Target, an MmcQ/YjbR family DNA-binding protein from Actinomycetota: MADSLRDRVIAACTAKPGSVEDYPFGDEVAVLKVAGKMFALVTLGPAPGSVSLKCDPDLAVGLRRRYAAITAGYHLNKRHWNTVTLDGSVPEDELLDLIGHSYELVVASLSRAGRDTLNS

Starting binder: GPLSEELLAELRAFAEELRAIIGGSDIEEVIRQFEEFRRRLGLELDDEMTDEMIFDGFEQFILEEFAENFARLLQ

Here is the predicted structure of the unmutated complex.
């Protein structure tokens, strides 16, 4: 069976170095963490799902203007998070780039202790 | 080191924006718990921590501390 876009999003997140899949908010959302910090939150309910990703604030505003499927982070810091509805309207290559962007921002924000755990 | 008064004011304002997650909890107590959390992890001693990094940590702290409430909102 072909996997869904959501399945491919989760796979891309779990492939990031040091990525850990967790369920701190119940089994209806997957949280992808690096060194204990969330870089993606994926809703697991009925399709379409969504993924919330950290984003440079200026880029985040531009993305929301460009894509109806991209809105300010749902119950997250609206300046630094976007929520992307996984309805296929955002090209998959661009979505994969946004996942990488979120991951790199979170890694860049790690404390010294957090960076050390990532390399162990 | 201790959080600046300017950063504390921003944390209070942010916590108010997240009142739906925090519920009726006292925001000053939430901030004291966050300061204690940072102290236990040695984060007060990390001179590389910017205000933005501290703010991001506060958001994560609230989401996890009030995880049941956040989960309900995500429904």
């Amino acid at each position: 069976m072909a996997d869904s876009l959501r399945d491919r999003v989760i796979a891309a997140c779990t492939a990031k170095p040091g990525s850990v899949e967790d369920y701190p908010f119940g089994d209806e959302v997957a949280v992808l963490k690096v060194a204990g910090k969330m870089f993606a939150l994926v809703t697991l309910g009925p399709a379409p799902g969504s993924v919330s990703l950290k984003c440079d604030p200026d880029l985040a505003v531009g993305l929301r203007r460009r894509y109806a499927a991209i809105t300010a982070g749902y119950h997250l810091n609206k300046r630094h998070w976007n929520t992307v509805t996984l309805d296929g309207s955002v090209p998959e290559d661009e979505l994969l780039d946004l996942i990488g962007h979120s991951y790199e921002l979170v890694v860049a924000s790690l404390s010294r202790a957090g960076r050390d755990t990532l390399n162990s | 080191g201790p959080l600046s008064e300017e950063l504390l004011a921003e944390l209070r304002a942010f916590a108010e924006e997240l009142r739906a997650i925090i519920g009726g909890s006292d925001i000053e107590e939430v901030i004291r718990q966050f300061e204690e959390f940072r102290r236990r992890l040695g984060l007060e001693l990390d001179d590389e921590m910017t205000d933005e990094m501290i703010f991001d940590g506060f958001e994560q702290f609230i989401l996890e501390e009030f995880a049941e409430n956040f989960a309900r909102l995500l429904q």

All structures and binding effects described here were computed rather than measured.

## Step 1

Carrying aspartate 56 to proline, glutamate 64 to leucine and alanine 71 to glutamate, the binder was predicted to be far weaker than the starting design, which remained the reference. Binder Asp56 and Glu64 had formed salt bridges with target Lys54 and Lys33, and Ala71 had rested against target Phe25. The variant could not be placed reliably. Lost charge pairs, a proline within helix 3 and a carboxylate beside an aromatic ring were all plausible causes.

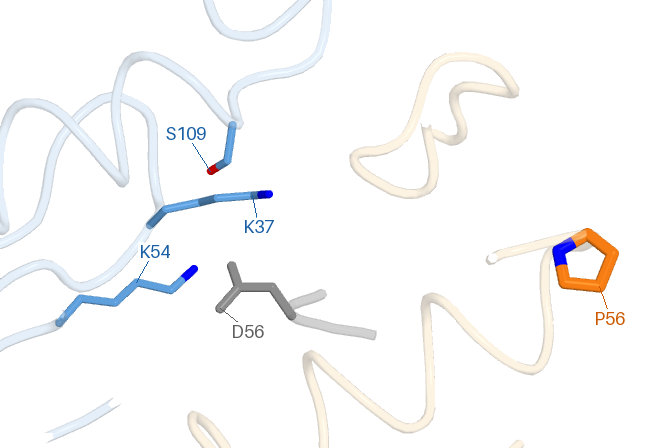
Aspartate 56 to proline, overlaid on the reference pose near target Lys37, Lys54 and Ser109, with the old side chain gray, the new one orange and target residues blue. These views use one predicted model apiece and draw its polar contacts as dashes; the description keeps to bonds found in a majority of the models.

## Step 2

Here glutamate 52 to isoleucine, phenylalanine 55 to glycine and leucine 74 to valine sharply lowered predicted binding, leaving no dependable pose. Binder Glu52 and Phe55 had only grazed target His80 and Asn77, whereas Leu74 had packed against target Val29, Leu41 and Tyr74. Valine may have been too short for that patch, and glycine may have loosened helix 3.

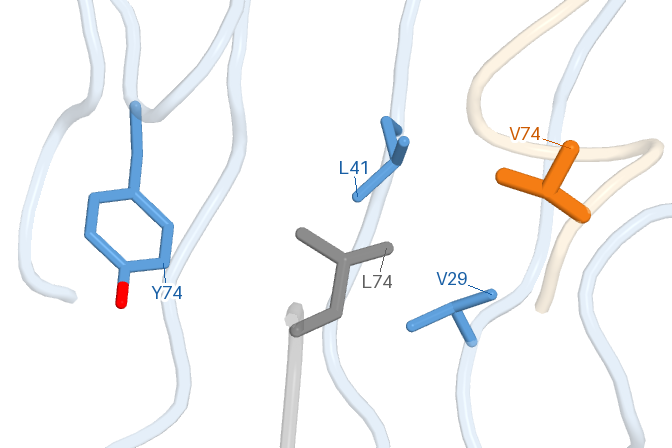
Leucine 74 to valine, overlaid on the reference pose near target Val29, Leu41 and Tyr74.

## Step 3

Introduced together, glutamate 28 to aspartate, glutamate 48 to aspartate and leucine 63 to phenylalanine compromised the computed affinity. Binder Glu28 had made no lasting contact, but Glu48 had paired with target Arg112 and Arg115, and Leu63 had met target Leu76. The new pose was uncertain, so a shortened acid at 48 and crowding at 63 remained only possible explanations.

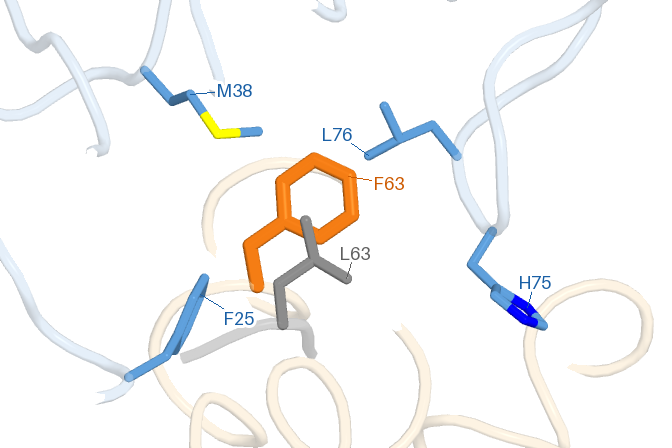
Leucine 63 to phenylalanine, with target Phe25, Met38, His75 and Leu76.

## Step 4

Modelled binding by the glutamate 48 to tryptophan variant trailed far behind that of the reference, and no convincing complex emerged. A bulky, neutral ring could not replace the salt bridges to target Arg112 and Arg115, which suggested that the acid had helped anchor this binder loop.

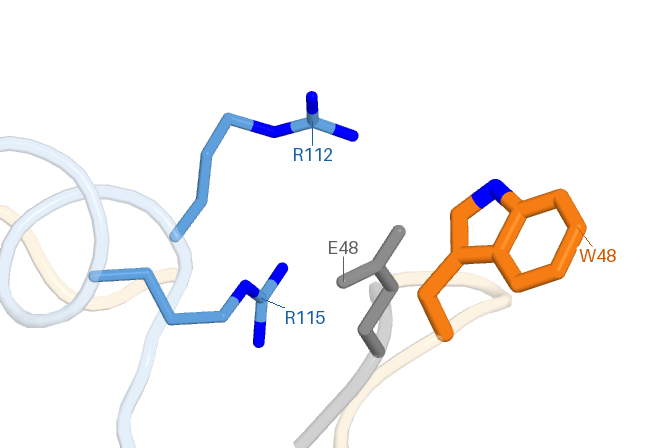
Glutamate 48 to tryptophan, overlaid on the reference pose near target Arg112 and Arg115.

## Step 5

Methionine 53 to tyrosine, glutamate 64 to tyrosine and phenylalanine 70 to serine together appeared highly detrimental to predicted binding. Binder Met53 had contacted target Ser109, Glu64 had paired with target Lys33, and Phe70 had covered target Leu41, His75 and Leu76. No reliable pose resulted. Removing both a charge and a large hydrophobic group was probably costly, although the effects were not separated.

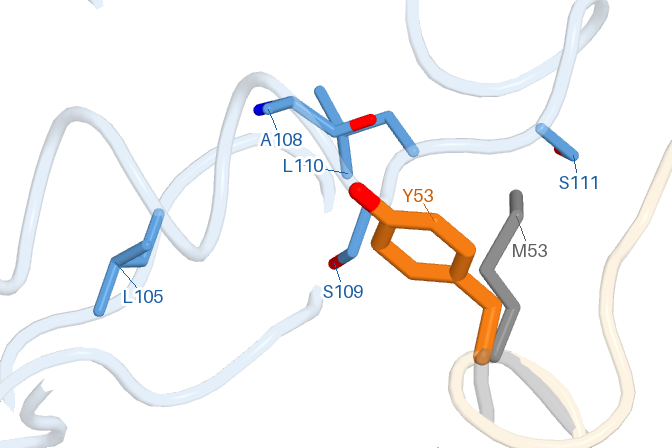
Methionine 53 to tyrosine, overlaid on the reference pose near target Ser109, Leu110 and Ser111.

## Step 6

With methionine 49 to arginine, the binder was expected to be much weaker than the reference. Binder Met49 had lain against target Ser111, and the variant had no well-defined placement. Arginine may have been unsuitable because it brought positive charge toward target Arg112 and Arg115.

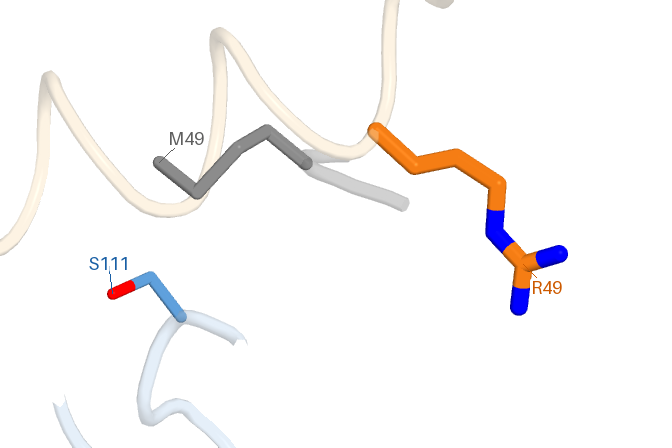
Methionine 49 to arginine, overlaid on the reference pose near target Ser111.

## Step 7

Here leucine 18 to glycine kept predicted binding roughly steady. Binder Leu18, in helix 1, had only brushed target His75, so little was apparently lost when glycine made no persistent contact. The edit was not retained.

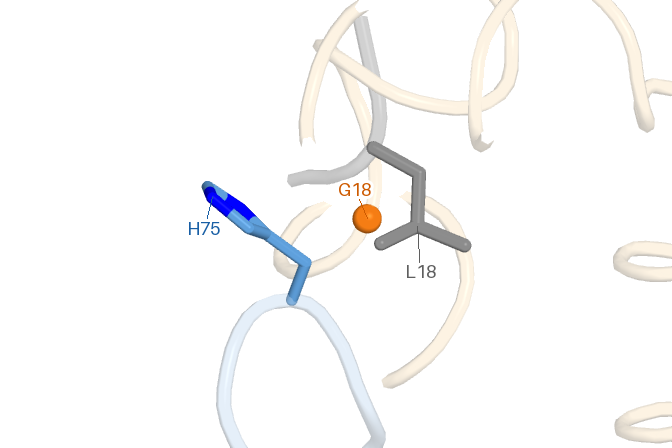
Leucine 18 to glycine, with target His75.

## Step 8

Introduced into the binder, phenylalanine 14 to leucine greatly improved the computed affinity. Both side chains packed against target Asn77, but binder Glu17 gained a hydrogen bond to the backbone of target Lys78. The smaller residue may have let helix 1 settle better against this target loop. The variant became the reference.

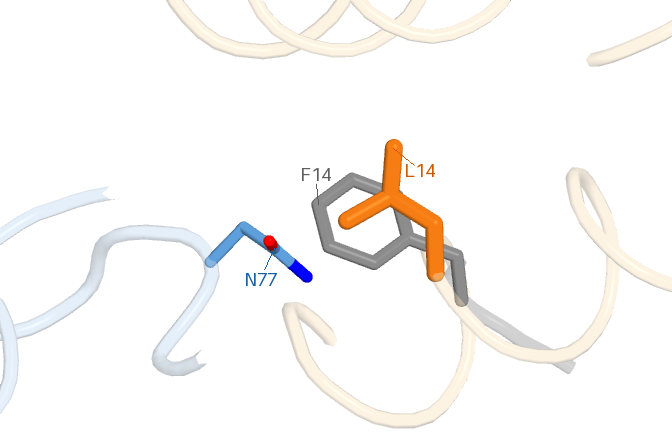
Phenylalanine 14 to leucine, with target Asn77.

## Step 9

With isoleucine 21 to histidine, aspartate 56 to tryptophan and glutamate 59 to lysine, modelled binding fell far short of the reference. Binder Ile21 had scarcely reached target His75, while Asp56 had paired with target Lys54 and Glu59 had hydrogen-bonded to target Trp81 and the Asn77 backbone. The complex could not be modelled confidently, plausibly because added bulk and a reversed charge disrupted this polar cluster.

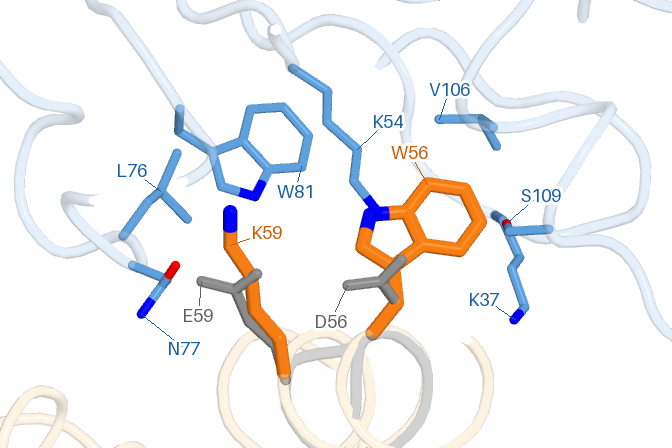
Aspartate 56 to tryptophan and glutamate 59 to lysine, overlaid on the reference pose near target Lys54, Asn77 and Trp81.

## Step 10

Leucine 18 to phenylalanine, phenylalanine 55 to tyrosine and alanine 71 to tyrosine jointly appeared detrimental to predicted binding. Binder Phe18 reached target Asn77 as well as Leu76. Tyr55 exchanged packing against target Asn77 for a hydrogen bond and met target His80, while Tyr71 extended beyond target Phe25 to Pro24, Val31 and Leu41.

Elsewhere, binder Glu59 gained a salt bridge to target Lys54 but lost its bond to the Asn77 backbone, and binder Gln60 and Leu74 left target Met38 and Val29. The larger rings may have made their contacts at the expense of better ones.

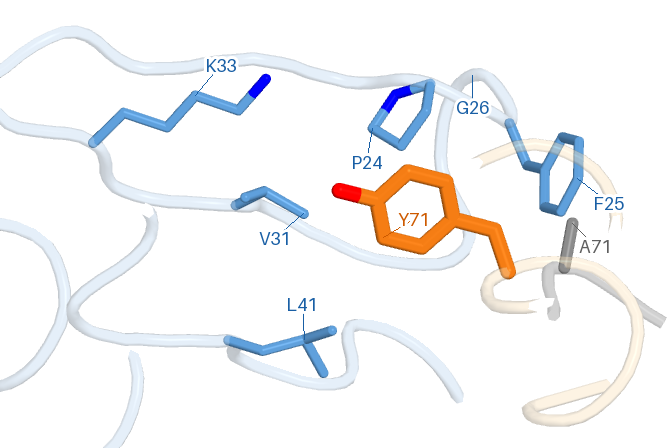
Alanine 71 to tyrosine, with target Pro24, Phe25, Val31 and Leu41.

## Step 11

The binder with glycine 57 to aspartate was predicted to underperform the reference by a wide margin. Binder Gly57 had lightly touched target Lys37, but Asp57 hydrogen-bonded to target Asn77 in a shifted pose. Binder Phe55 lost its packing against that asparagine, and Asp46 and Glu59 lost their bonds to the target backbone at Arg112 and Asn77. The shift probably cost more than the new bond supplied.

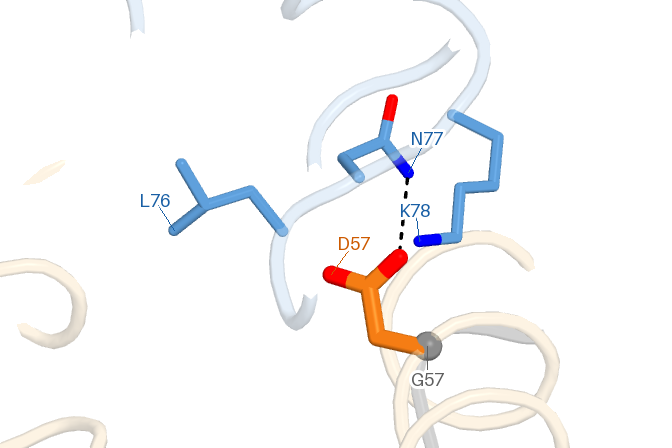
Glycine 57 to aspartate, with the reference binder overlaid on the new pose near target Leu76, Asn77 and Lys78.

## Step 12

Carrying leucine 45 to glutamate, glycine 57 to aspartate and phenylalanine 66 to histidine, the binder was predicted to be stronger than the reference, and replaced it. Binder Asp57 now formed a salt bridge with target Lys37. Position 45, previously without stable contact, skimmed target Ser111 and Ala113, while position 66 remained unengaged.

Binder Glu59 and Gln60 gained hydrogen bonds to target Asn77 and the Gly36 backbone, and binder Glu64 reached target Phe25. Binder Leu14, Asp46 and Glu48 lost contacts with target Asn77, Arg112 and Arg115, respectively. Since Asp57 alone had been unfavorable, the gain apparently required one or both accompanying edits, although their contacts did not explain why.

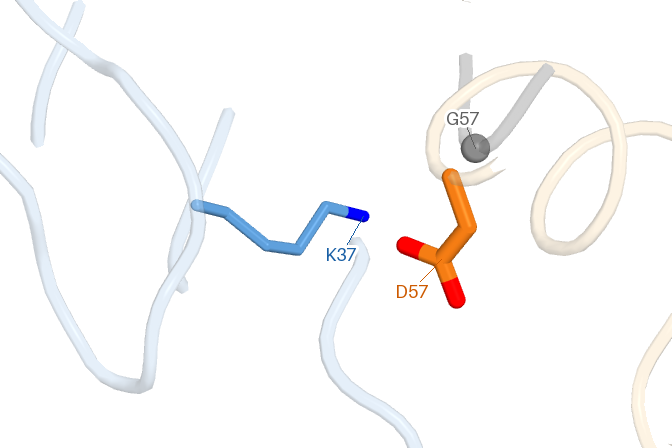
Glycine 57 to aspartate, with target Lys37.

## Step 13

Here glutamate 10 to tyrosine, alanine 20 to threonine and glutamine 75 to histidine greatly lowered computed binding. Binder Glu10 had hydrogen-bonded to target Asn77 and His80 and formed a salt bridge with Arg79. Tyrosine kept only the arginine, through packing and a hydrogen bond. Binder position 20 lost a marginal contact with target His75, position 75 loosened from target Glu28, and Glu59 lost its hydrogen bond to target Asn77. The thinner polar network probably contributed.

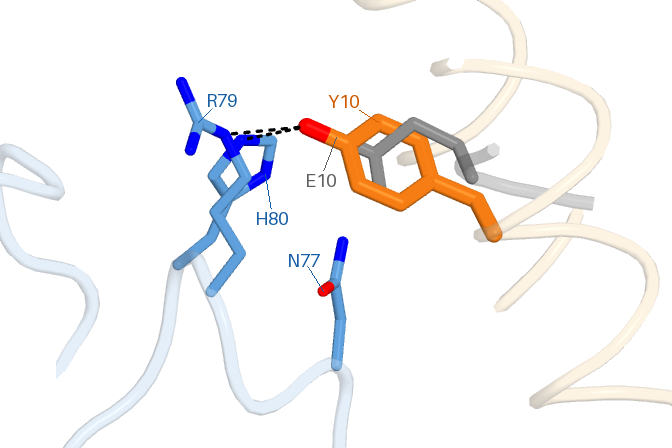
Glutamate 10 to tyrosine, with target Asn77, Arg79 and His80.

## Step 14

Introduced together, methionine 53 to isoleucine, glutamate 59 to arginine and leucine 74 to proline severely compromised the predicted affinity, and the pose became uncertain. Binder Met53 had contacted target Ser111, Glu59 had bonded to target Asn77, and Leu74 had rested on target Val29 and Tyr74. Charge reversal, altered packing or distortion of the helix end could each have contributed.

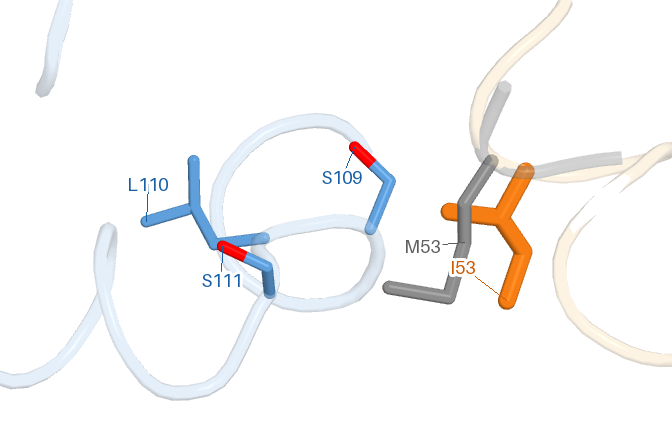
Methionine 53 to isoleucine, overlaid on the reference pose near target Ser109, Leu110 and Ser111.

## Step 15

Modelled binding by the glycine 24 to aspartate variant resembled that of the reference. Neither residue at this binder loop position engaged the target consistently, so the added charge presumably had no partner. The edit was not kept.

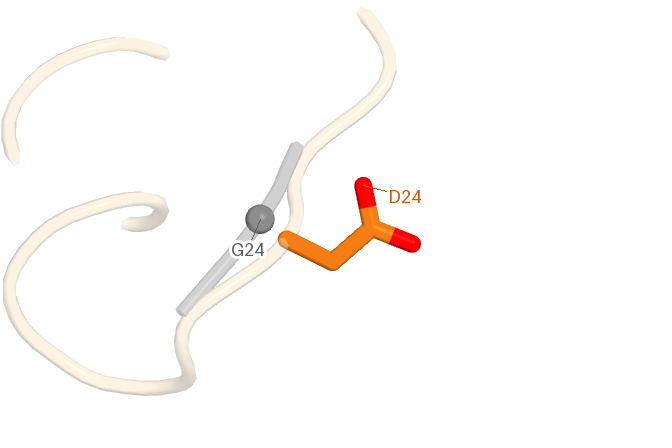
Glycine 24 to aspartate, with no target residue close enough to be drawn.

## Step 16

Leucine 63 to tryptophan appeared detrimental to predicted binding. Binder Leu63 had packed against target Phe25, and tryptophan added target Met38, Leu76 and Trp81. Binder Glu17 gained a hydrogen bond to target His75, while Leu74 exchanged target Tyr74 for Phe25. Despite its wider reach, the large ring may have disturbed the seating of helix 3.

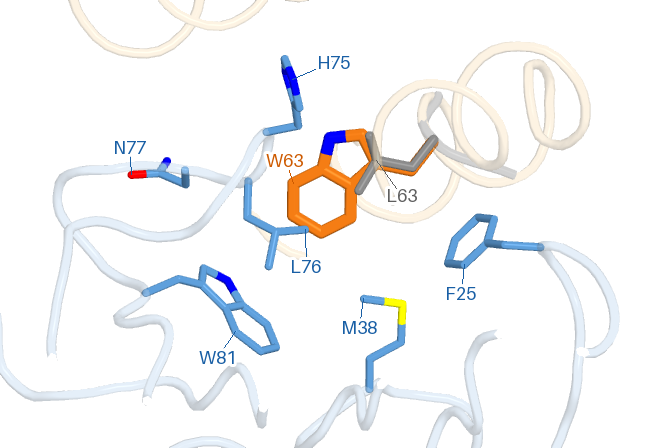
Leucine 63 to tryptophan, with target Phe25, Met38, Leu76 and Trp81.

## Final design and target preferences

The best design came from step 12 and was predicted to bind far better than the start. It carried phenylalanine 14 to leucine, leucine 45 to glutamate, glycine 57 to aspartate and phenylalanine 66 to histidine.

Final binder: GPLSEELLAELRALAEELRAIIGGSDIEEVIRQFEEFRRRLGLEEDDEMTDEMIFDDFEQFILEEHAENFARLLQ

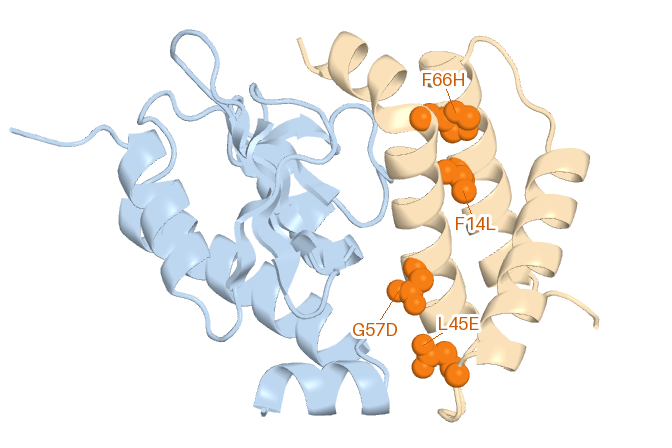
The final complex, with the target pale blue, the binder pale orange and side chains that differ from the start as orange spheres.

The predictions favored a binder whose helix 3 combined acidic and hydrophobic contacts. Binder Asp56, Asp57 and Glu64 paired with target Lys54, Lys37 and Lys33, although Asp57 was favorable only in the variant that also carried Glu45 and His66. Binder Glu59 hydrogen-bonded to target Asn77, and Gln60 to the target backbone at Gly36 and Met38. The binder's nonpolar Leu63, Ala67, Phe70 and Ala71 gathered around target Phe25, while Leu73 and Leu74 covered target Val29, Tyr74 and His75. Most of these positions were edited only in combination or not at all, so their individual requirements remained inferences.

In helix 1, the models preferred leucine to phenylalanine at 14, with binder Glu10 and Glu17 facing target Arg79 and Lys78. They also favored methionine at binder position 49 against target Ser111, within an acidic loop that met target Arg112 through Glu48 initially and Asp47 in the final design.

The predictions disfavored tryptophan at binder positions 48 and 63 and arginine at 49, along with combinations that removed interface acids, shrank Phe70 or Leu74, or put proline or a new glycine in helix 3. Larger aromatic residues at 63 and 71 could reach more of the target, yet the variants carrying them were predicted to bind less well.